The target was BenM, an HTH-type transcriptional regulator from Pseudomonadota, possibly represented here by a single domain.

Target sequence: MQSNFLELVKVFVEIVDAGSLTRAAENLRMHRPAVTRALQQLEHSNGVRLLQRTTRQIYLTPEGKDFYHRSKP

Starting nanobody, numbered sequentially along the chain: QVQLVESGGGLVQPGGSLRLSCAASGFTFSDSVMGWFRQDPGKEREFVAALNSFIGRTAYADSVKGRFTISRDNAKNTLYLQMNNPKPEDTAVYYCARLRRFSSRLTVSDVDYWGQGTQVTVSS

The predicted pose of the binder on its target:
Amino acid sequence: MQSNFLELVKVFVEIVDAGSLTRAAENLRMHRPAVTRALQQLEHSNGVRLLQRTTRQIYLTPEGKDFYHRSKP
Amino acid sequence: QVQLVESGGGLVQPGGSLRLSCAASGFTFSDSVMGWFRQDPGKEREFVAALNSFIGRTAYADSVKGRFTISRDNAKNTLYLQMNNPKPEDTAVYYCARLRRFSSRLTVSDVDYWGQGTQVTVSS
């Protein structure tokens, strides 16, 4: 399995807990583009969209809600 | 710059109700985790309630569960705390707060911006 999978999940959980990619980046001390890439990698590896993004806001997809609940410790 | 301005505080009778408001500006309100804290004179600020609208989750201190309700209106950039059935021990200065994240245990260390506070006094 991917050696960094848990790190990608950690980024996703932080995006949800922080309420935005920008806030998650601040909390994780990551650059915002790295947060976006981590999310995209996680979505690609799972074959689903976890977040729906617009220029104004972000929403969890139903798959994202399920994934979040399974991923919380 | 982030500004949080509370209003709606005042004197309320036990068993009555009061709604606090917090007008927010200087950030994307709809993407933020928000909360309420309170402080008795001479004590540390303590958690009251938090809202993460992104996942539809709320959290409450045990002492206020079932009596207080946190909500928000994104069109007005306003956070609310509905205080039903207040008790004398709920007397405090109430602070609106923007949180770094929603977590299982929320303390003052999770707050990155505070409002000025509004006094709530529950008559004894």

All structures and effects on binding were computed from a model of the interface, not measured.

The first mutant carried S53P in CDR2, where the binder's Ser53 had no steady contact with the target. It ranked worse than the starting design, which remained the baseline. The model could not place it reliably, and no lost Ser53 contact explained why.

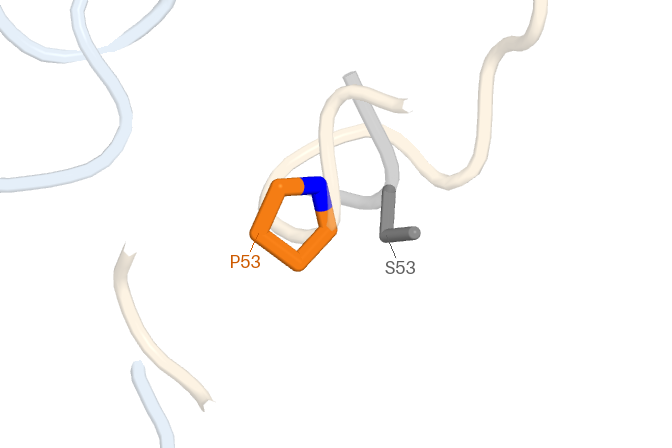
Position of S53P, with no target residue near enough to draw; close-ups show old side chains in gray, new ones in orange and target residues in blue. These views use one predicted model apiece and draw its polar contacts as dashes; the discussion ignores those that don't recur across predictions.

L99S replaced a CDR3 leucine whose backbone hydrogen-bonded to the target's Arg23. The calculation disfavored the substitution and left the binding mode uncertain. Serine could make the same backbone bond, so the leucine side chain may have helped to shape the loop.

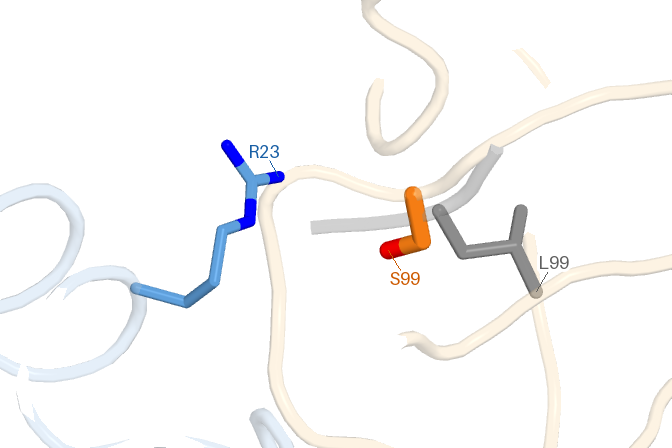
L99S, laid onto the earlier design's pose, with target Arg23.

N52G was paired with R101K. The binder's Asn52 had hydrogen-bonded to the backbone of target Val16, while its Arg101 formed a salt bridge with target Glu14 and lay against Asp17. This mutant was a poorer predicted binder, with no dependable placement. Glycine has no side chain to make the Asn52 bond, and lysine keeps arginine's charge but not its reach; either could have mattered.

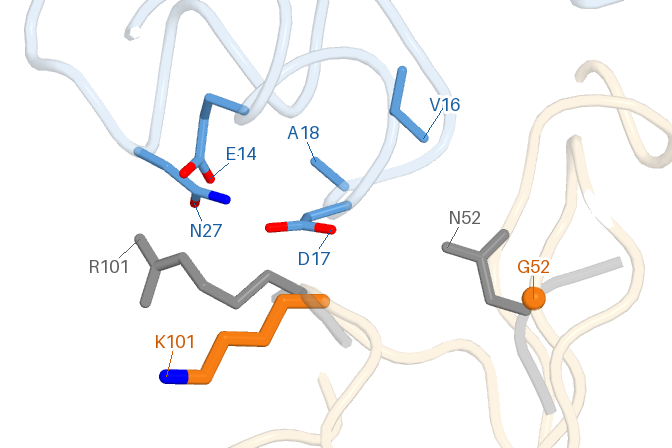
N52G and R101K among target Glu14, Val16, Asp17, Ala18 and Asn27.

D31S and V108T came next. In CDR1, Asp31 only grazed the target at Ala18, Gly19, Ser20, Gln57 and Ile58, and Val108 in CDR3 made no consistent contact. The pair ranked worse, and its position on the target was unresolved. Such faint original contacts offered little explanation.

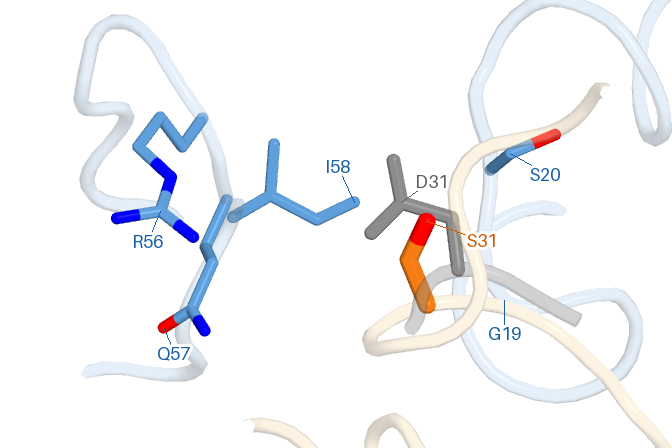
D31S near target Gly19, Ser20, Arg56, Gln57 and Ile58.

F54Q and R101T altered both CDR2 and CDR3. The binder's Phe54 had rested on a hydrophobic patch of target Val16, Gly19, Leu51, Ile58 and Leu60, and its Arg101 had paired with target Glu14. Together the substitutions were expected to reduce affinity. No reliable complex emerged, perhaps because a polar amide suited the patch poorly, because threonine could not form the salt bridge, or both.

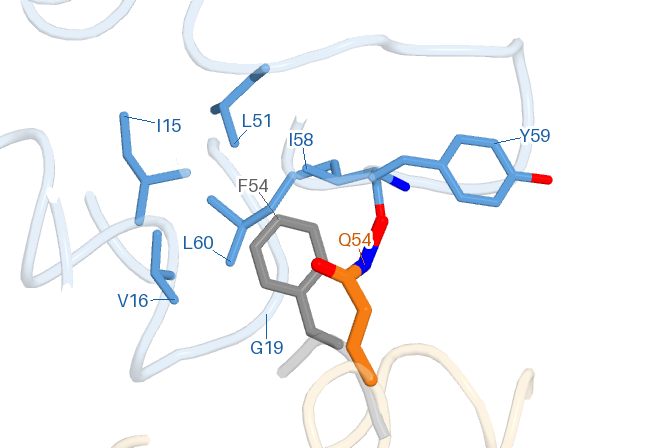
F54Q with the surrounding target residues, including Val16, Leu51, Ile58 and Leu60.

F54I changed the same phenylalanine, this time alongside R100K, at a CDR3 arginine whose backbone hydrogen-bonded to target Asn27. The mutant ranked about level with the baseline and was not carried forward. Its Ile54 touched target Val16, Gly19 and Ile58 but no longer Leu51 or Leu60, and its Lys100 kept the backbone bond. A smaller hydrophobic side chain apparently sufficed for the patch.

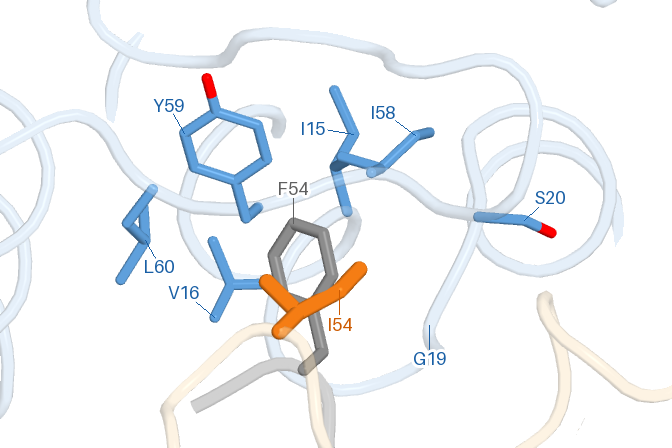
F54I beside target residues including Val16, Gly19, Ile58 and Leu60.

D31T, on its own, replaced the binder aspartate that skimmed the target around Ser20 and Gln57. The result was a poorer predicted binder that the model could not dock with confidence. Asp31 therefore seemed to matter more than its light contacts implied, possibly through its charge or its influence on CDR1 shape.

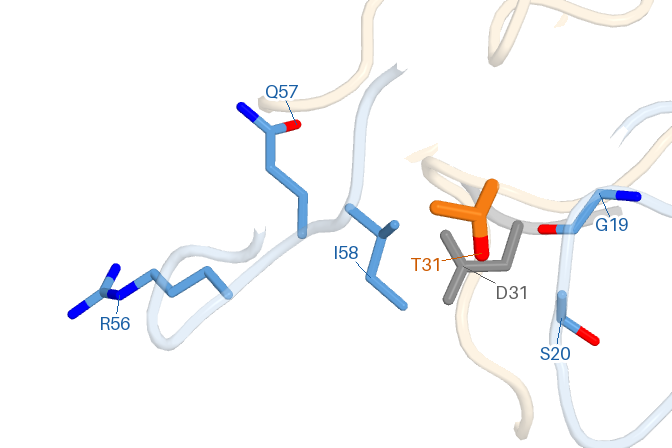
D31T near target Gly19, Ser20, Arg56, Gln57 and Ile58.

V33N and R100Y replaced the CDR1 valine that sat against target Ala18 and the CDR3 arginine whose backbone bonded to target Asn27. The combination was disfavored by the calculation, which found no convincing arrangement. Asparagine is a polar partner for an alanine methyl group, and tyrosine removed a positive charge, but the two effects could not be separated.

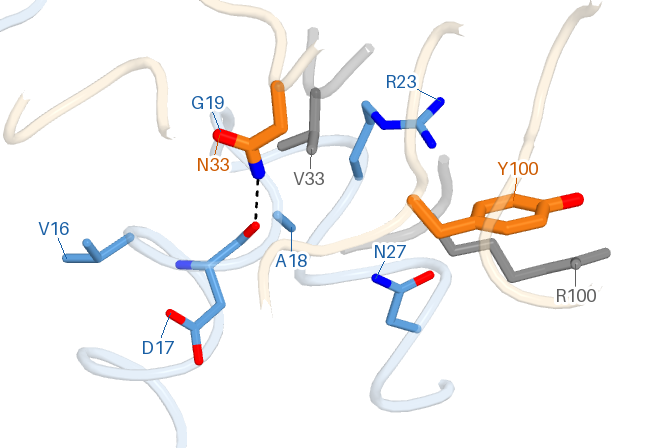
V33N and R100Y with target residues including Ala18, Arg23 and Asn27.

L99D and R101Q both fell in CDR3, where Leu99 had bonded through its backbone to target Arg23 and Arg101 had engaged target Glu14 and Asp17. This mutant ranked worse and could not be positioned reliably. Both substitutions made the loop less positive near acidic target residues, and the aspartate, like the earlier serine, removed a hydrophobic side chain.

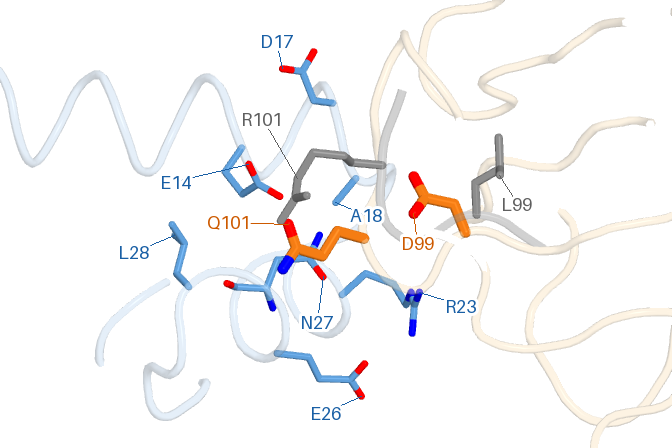
L99D and R101Q, laid onto the earlier design's pose, with target residues including Glu14, Asp17 and Arg23.

D112Y replaced the CDR3 aspartate that formed a salt bridge with target Arg23. It was expected to reduce affinity, so the starting design was still the baseline. The modelled complex became uncertain. Losing the charge pair was the likely cause, especially as target Arg23 also lay close to the binder's similarly charged Arg98.

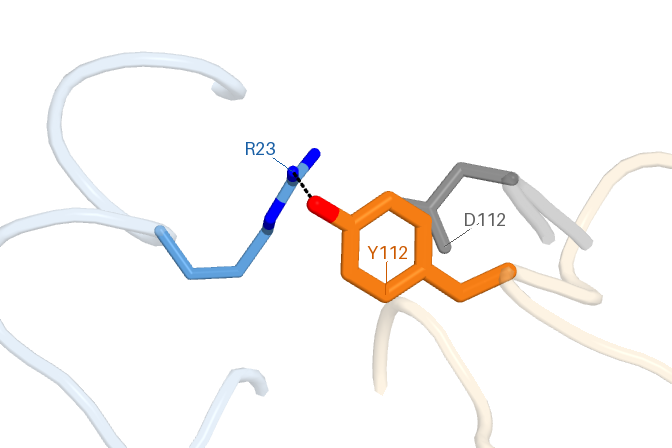
D112Y beside target Arg23.

F54I was then combined with I55V. The binder's Phe54 had covered the hydrophobic patch, and its Ile55 had touched target Val16, Leu60 and Tyr68. The mutant was a better predicted binder and became the baseline. Ile54 contacted target Val16, Gly19 and Ile58, while Val55 now lay against target Gln57 and Tyr59 and formed a backbone-to-backbone hydrogen bond with Ile58. Elsewhere in CDR2, Ser53 gained contact with target Gly19, including a hydrogen bond to its backbone, and Arg57 gained a salt bridge with target Asp17.

The smaller side chains probably let CDR2 settle against the edge of the target's strand. F54I had brought no gain alongside R100K, which pointed to I55V or to the pairing, although I55V was never tested alone.

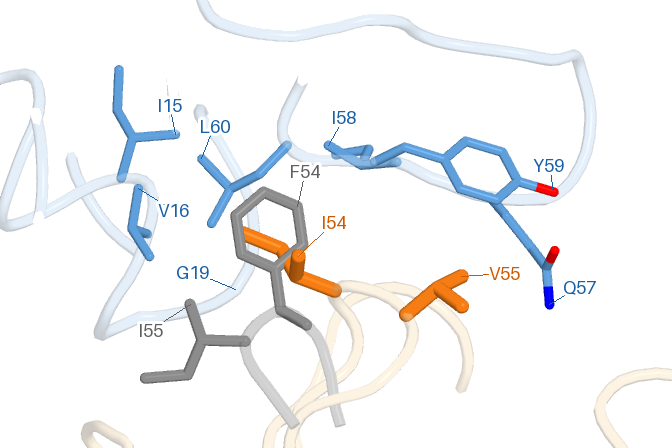
F54I and I55V with target residues including Val16, Gly19, Gln57, Ile58 and Tyr59.

R57Y and F102M were made on this baseline. The binder's Arg57 had touched target Val16, formed a salt bridge with Asp17 and hydrogen-bonded to Tyr68; its Phe102 had shared a backbone hydrogen bond with target Asp17. Predicted affinity was essentially unchanged, and neither substitution was kept. Tyr57 lay against target Val16 and Tyr68 and hydrogen-bonded to Asp17 and Tyr68, while Met102 retained the backbone bond and added contact with Asp17. Binder Val55, however, lost its hold on target Gln57 and Ile58, so gains and losses may have cancelled.

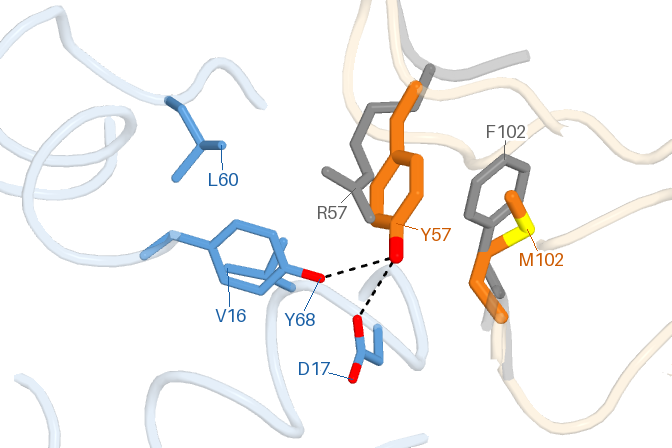
R57Y and F102M with target Val16, Asp17, Leu60 and Tyr68.

R98E and L99I changed adjacent CDR3 residues: Arg98 had pressed against target Arg23 despite their like charges, and the Leu99 backbone had hydrogen-bonded to it. The mutant ranked far worse, with no trustworthy binding mode. Glutamate might have been expected to attract target Arg23, but Arg98 may have been supporting the loop, or a β-branched isoleucine may have distorted it.

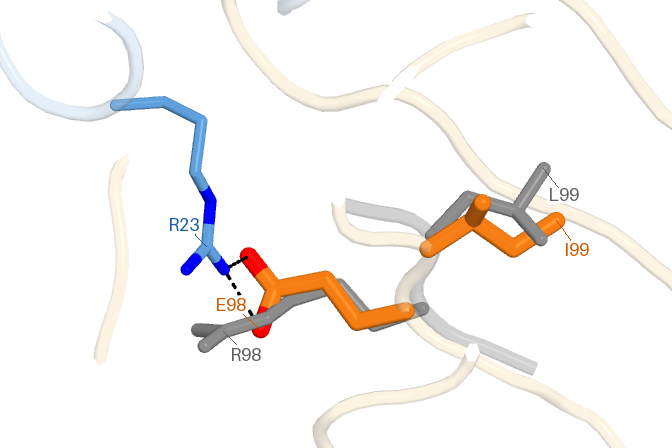
R98E and L99I beside target Arg23.

V33F enlarged the binder valine that contacted target Ala18. The calculation strongly disfavored it and gave no dependable complex. A phenyl ring was probably too bulky for this close approach to the target's helix.

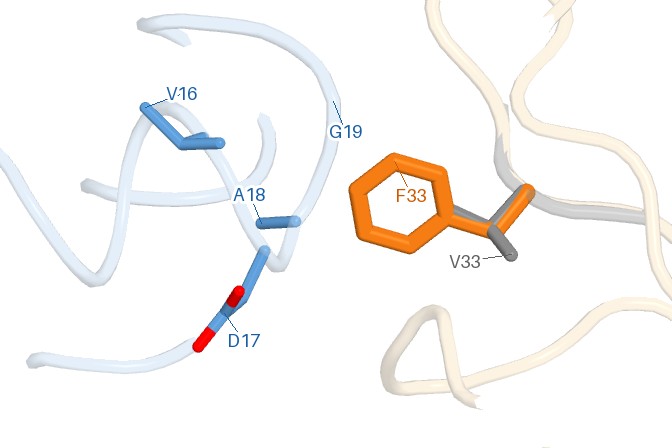
V33F, laid onto the earlier design's pose, with target Val16, Asp17, Ala18 and Gly19.

R105G removed a CDR3 side chain that had no lasting contact with the target. The ranking hardly moved, and the baseline was retained. Gly105 made no steady contact either, consistent with a position outside the interface.

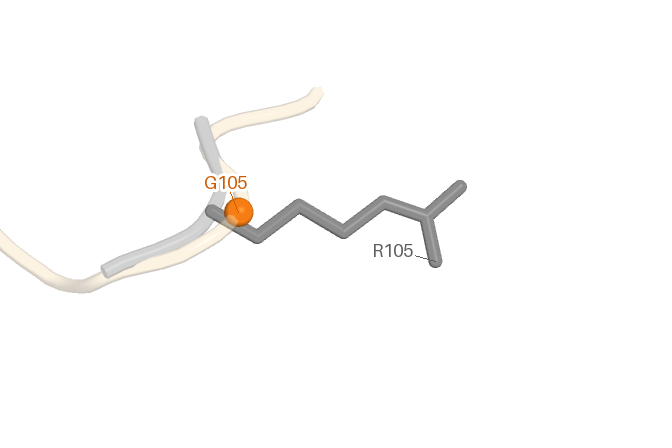
Position of R105G, with no target residue near enough to draw.

D31M was paired with R101S. In the baseline, Asp31 rested against target Ser20, and Arg101 still engaged target Glu14 and Asp17. The mutant was a much poorer predicted binder, and its placement was unclear. Loss of the Glu14 salt bridge was one plausible cause, but every earlier mutant lacking Asp31 had also fared poorly.

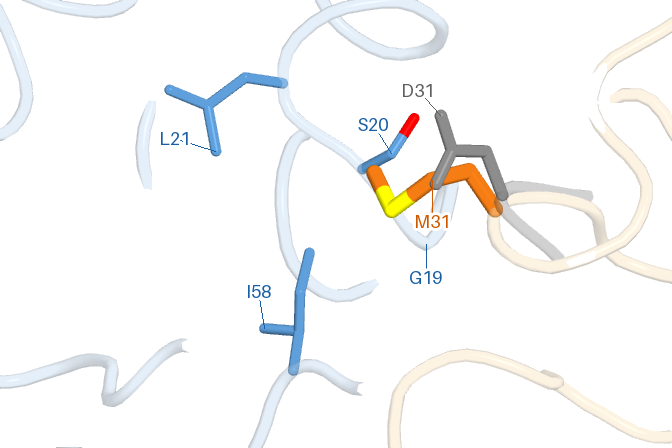
D31M, laid onto the earlier design's pose, with target Gly19, Ser20, Leu21 and Ile58.

S53P was tried again, now in the presence of Ile54 and Val55, where the binder's Ser53 touched target Gly19 and hydrogen-bonded to its backbone. This mutant ranked far better and became the baseline. Pro53 stayed against target Gly19 without the hydrogen bond, and binder Arg57 lost its salt bridge with target Asp17, so those contact changes did not account for the gain. Proline restricts the backbone and may have stabilized the CDR2 shape adopted after F54I and I55V. The starting loop perhaps needed a different shape, which would explain why the same substitution had been disfavored there.

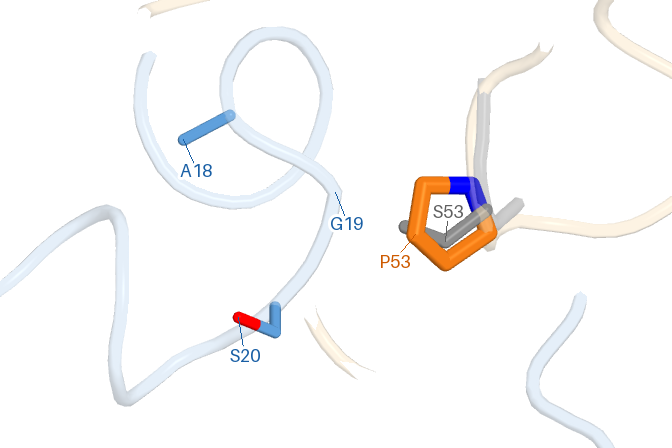
S53P with target Ala18, Gly19 and Ser20.

D31H and P53K replaced the binder aspartate, which now touched target Ser20 and hydrogen-bonded to it through its backbone, and the proline lying on target Gly19. The pair was expected to reduce affinity greatly and was not kept. His31 contacted target Ser20 and Arg56 and bonded to the Arg56 backbone, whereas Lys53 only brushed target Gln57. Binder Ile54 traded target Tyr59 for Leu60, and Val55 lost both its contact with target Gln57 and its backbone bond to Ile58. CDR2 appeared to have slipped from the strand, plausibly for want of the proline, though His31 could have contributed.

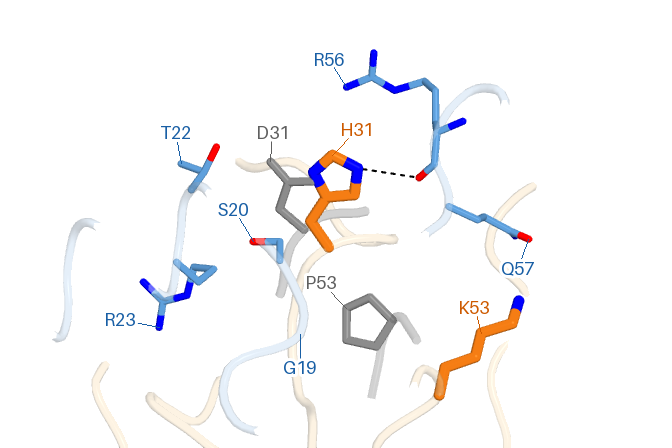
D31H and P53K with target residues including Gly19, Ser20, Arg56 and Gln57.

The best design overall carried S53P, F54I and I55V. It ranked far better than the start and had a confidently predicted interface.

Final sequence: QVQLVESGGGLVQPGGSLRLSCAASGFTFSDSVMGWFRQDPGKEREFVAALNPIVGRTAYADSVKGRFTISRDNAKNTLYLQMNNPKPEDTAVYYCARLRRFSSRLTVSDVDYWGQGTQVTVSS

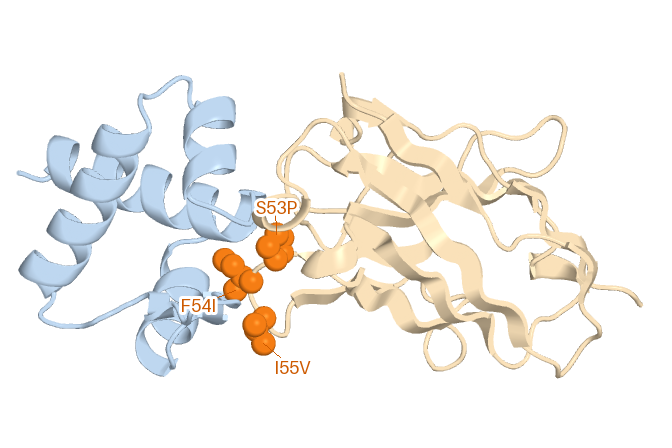
The final complex, with the target in pale blue, the binder in pale orange and side chains that differ from the start as orange spheres.

Against this target, the predictions favored a compact, hydrophobic and probably rigid CDR2 tip. Binder Ile54 covered target Val16, Gly19, Ile58 and Tyr59, and Val55 lay along Gln57 and Tyr59 with its backbone bonded to Ile58. Pro53 on target Gly19 helped only once those substitutions were present. Nearby, binder Asn52 bonded to the backbone of target Val16, a small nonpolar Val33 met target Ala18, and Asp31 sat against target Ser20.

In CDR3, the predictions favored keeping complementary charges: Arg101 for target Glu14 and Asp112 for target Arg23. The backbones of binder residues 99, 100 and 102 bonded to target Arg23, Asn27 and Asp17, respectively, yet leucine was still preferred at 99. Lys100, Tyr57 with Met102, and Gly105 were tolerated in the mutants that carried them, without predicted benefit.

The clearest changes to avoid, each disfavored on its own, were an aromatic ring at binder position 33, threonine at 31, serine at 99 and tyrosine in place of Asp112. Mutants that replaced Asn52, Arg98 or Arg101, or put a polar residue at 33 or 54, also ranked worse, although each carried a second substitution that could share the responsibility.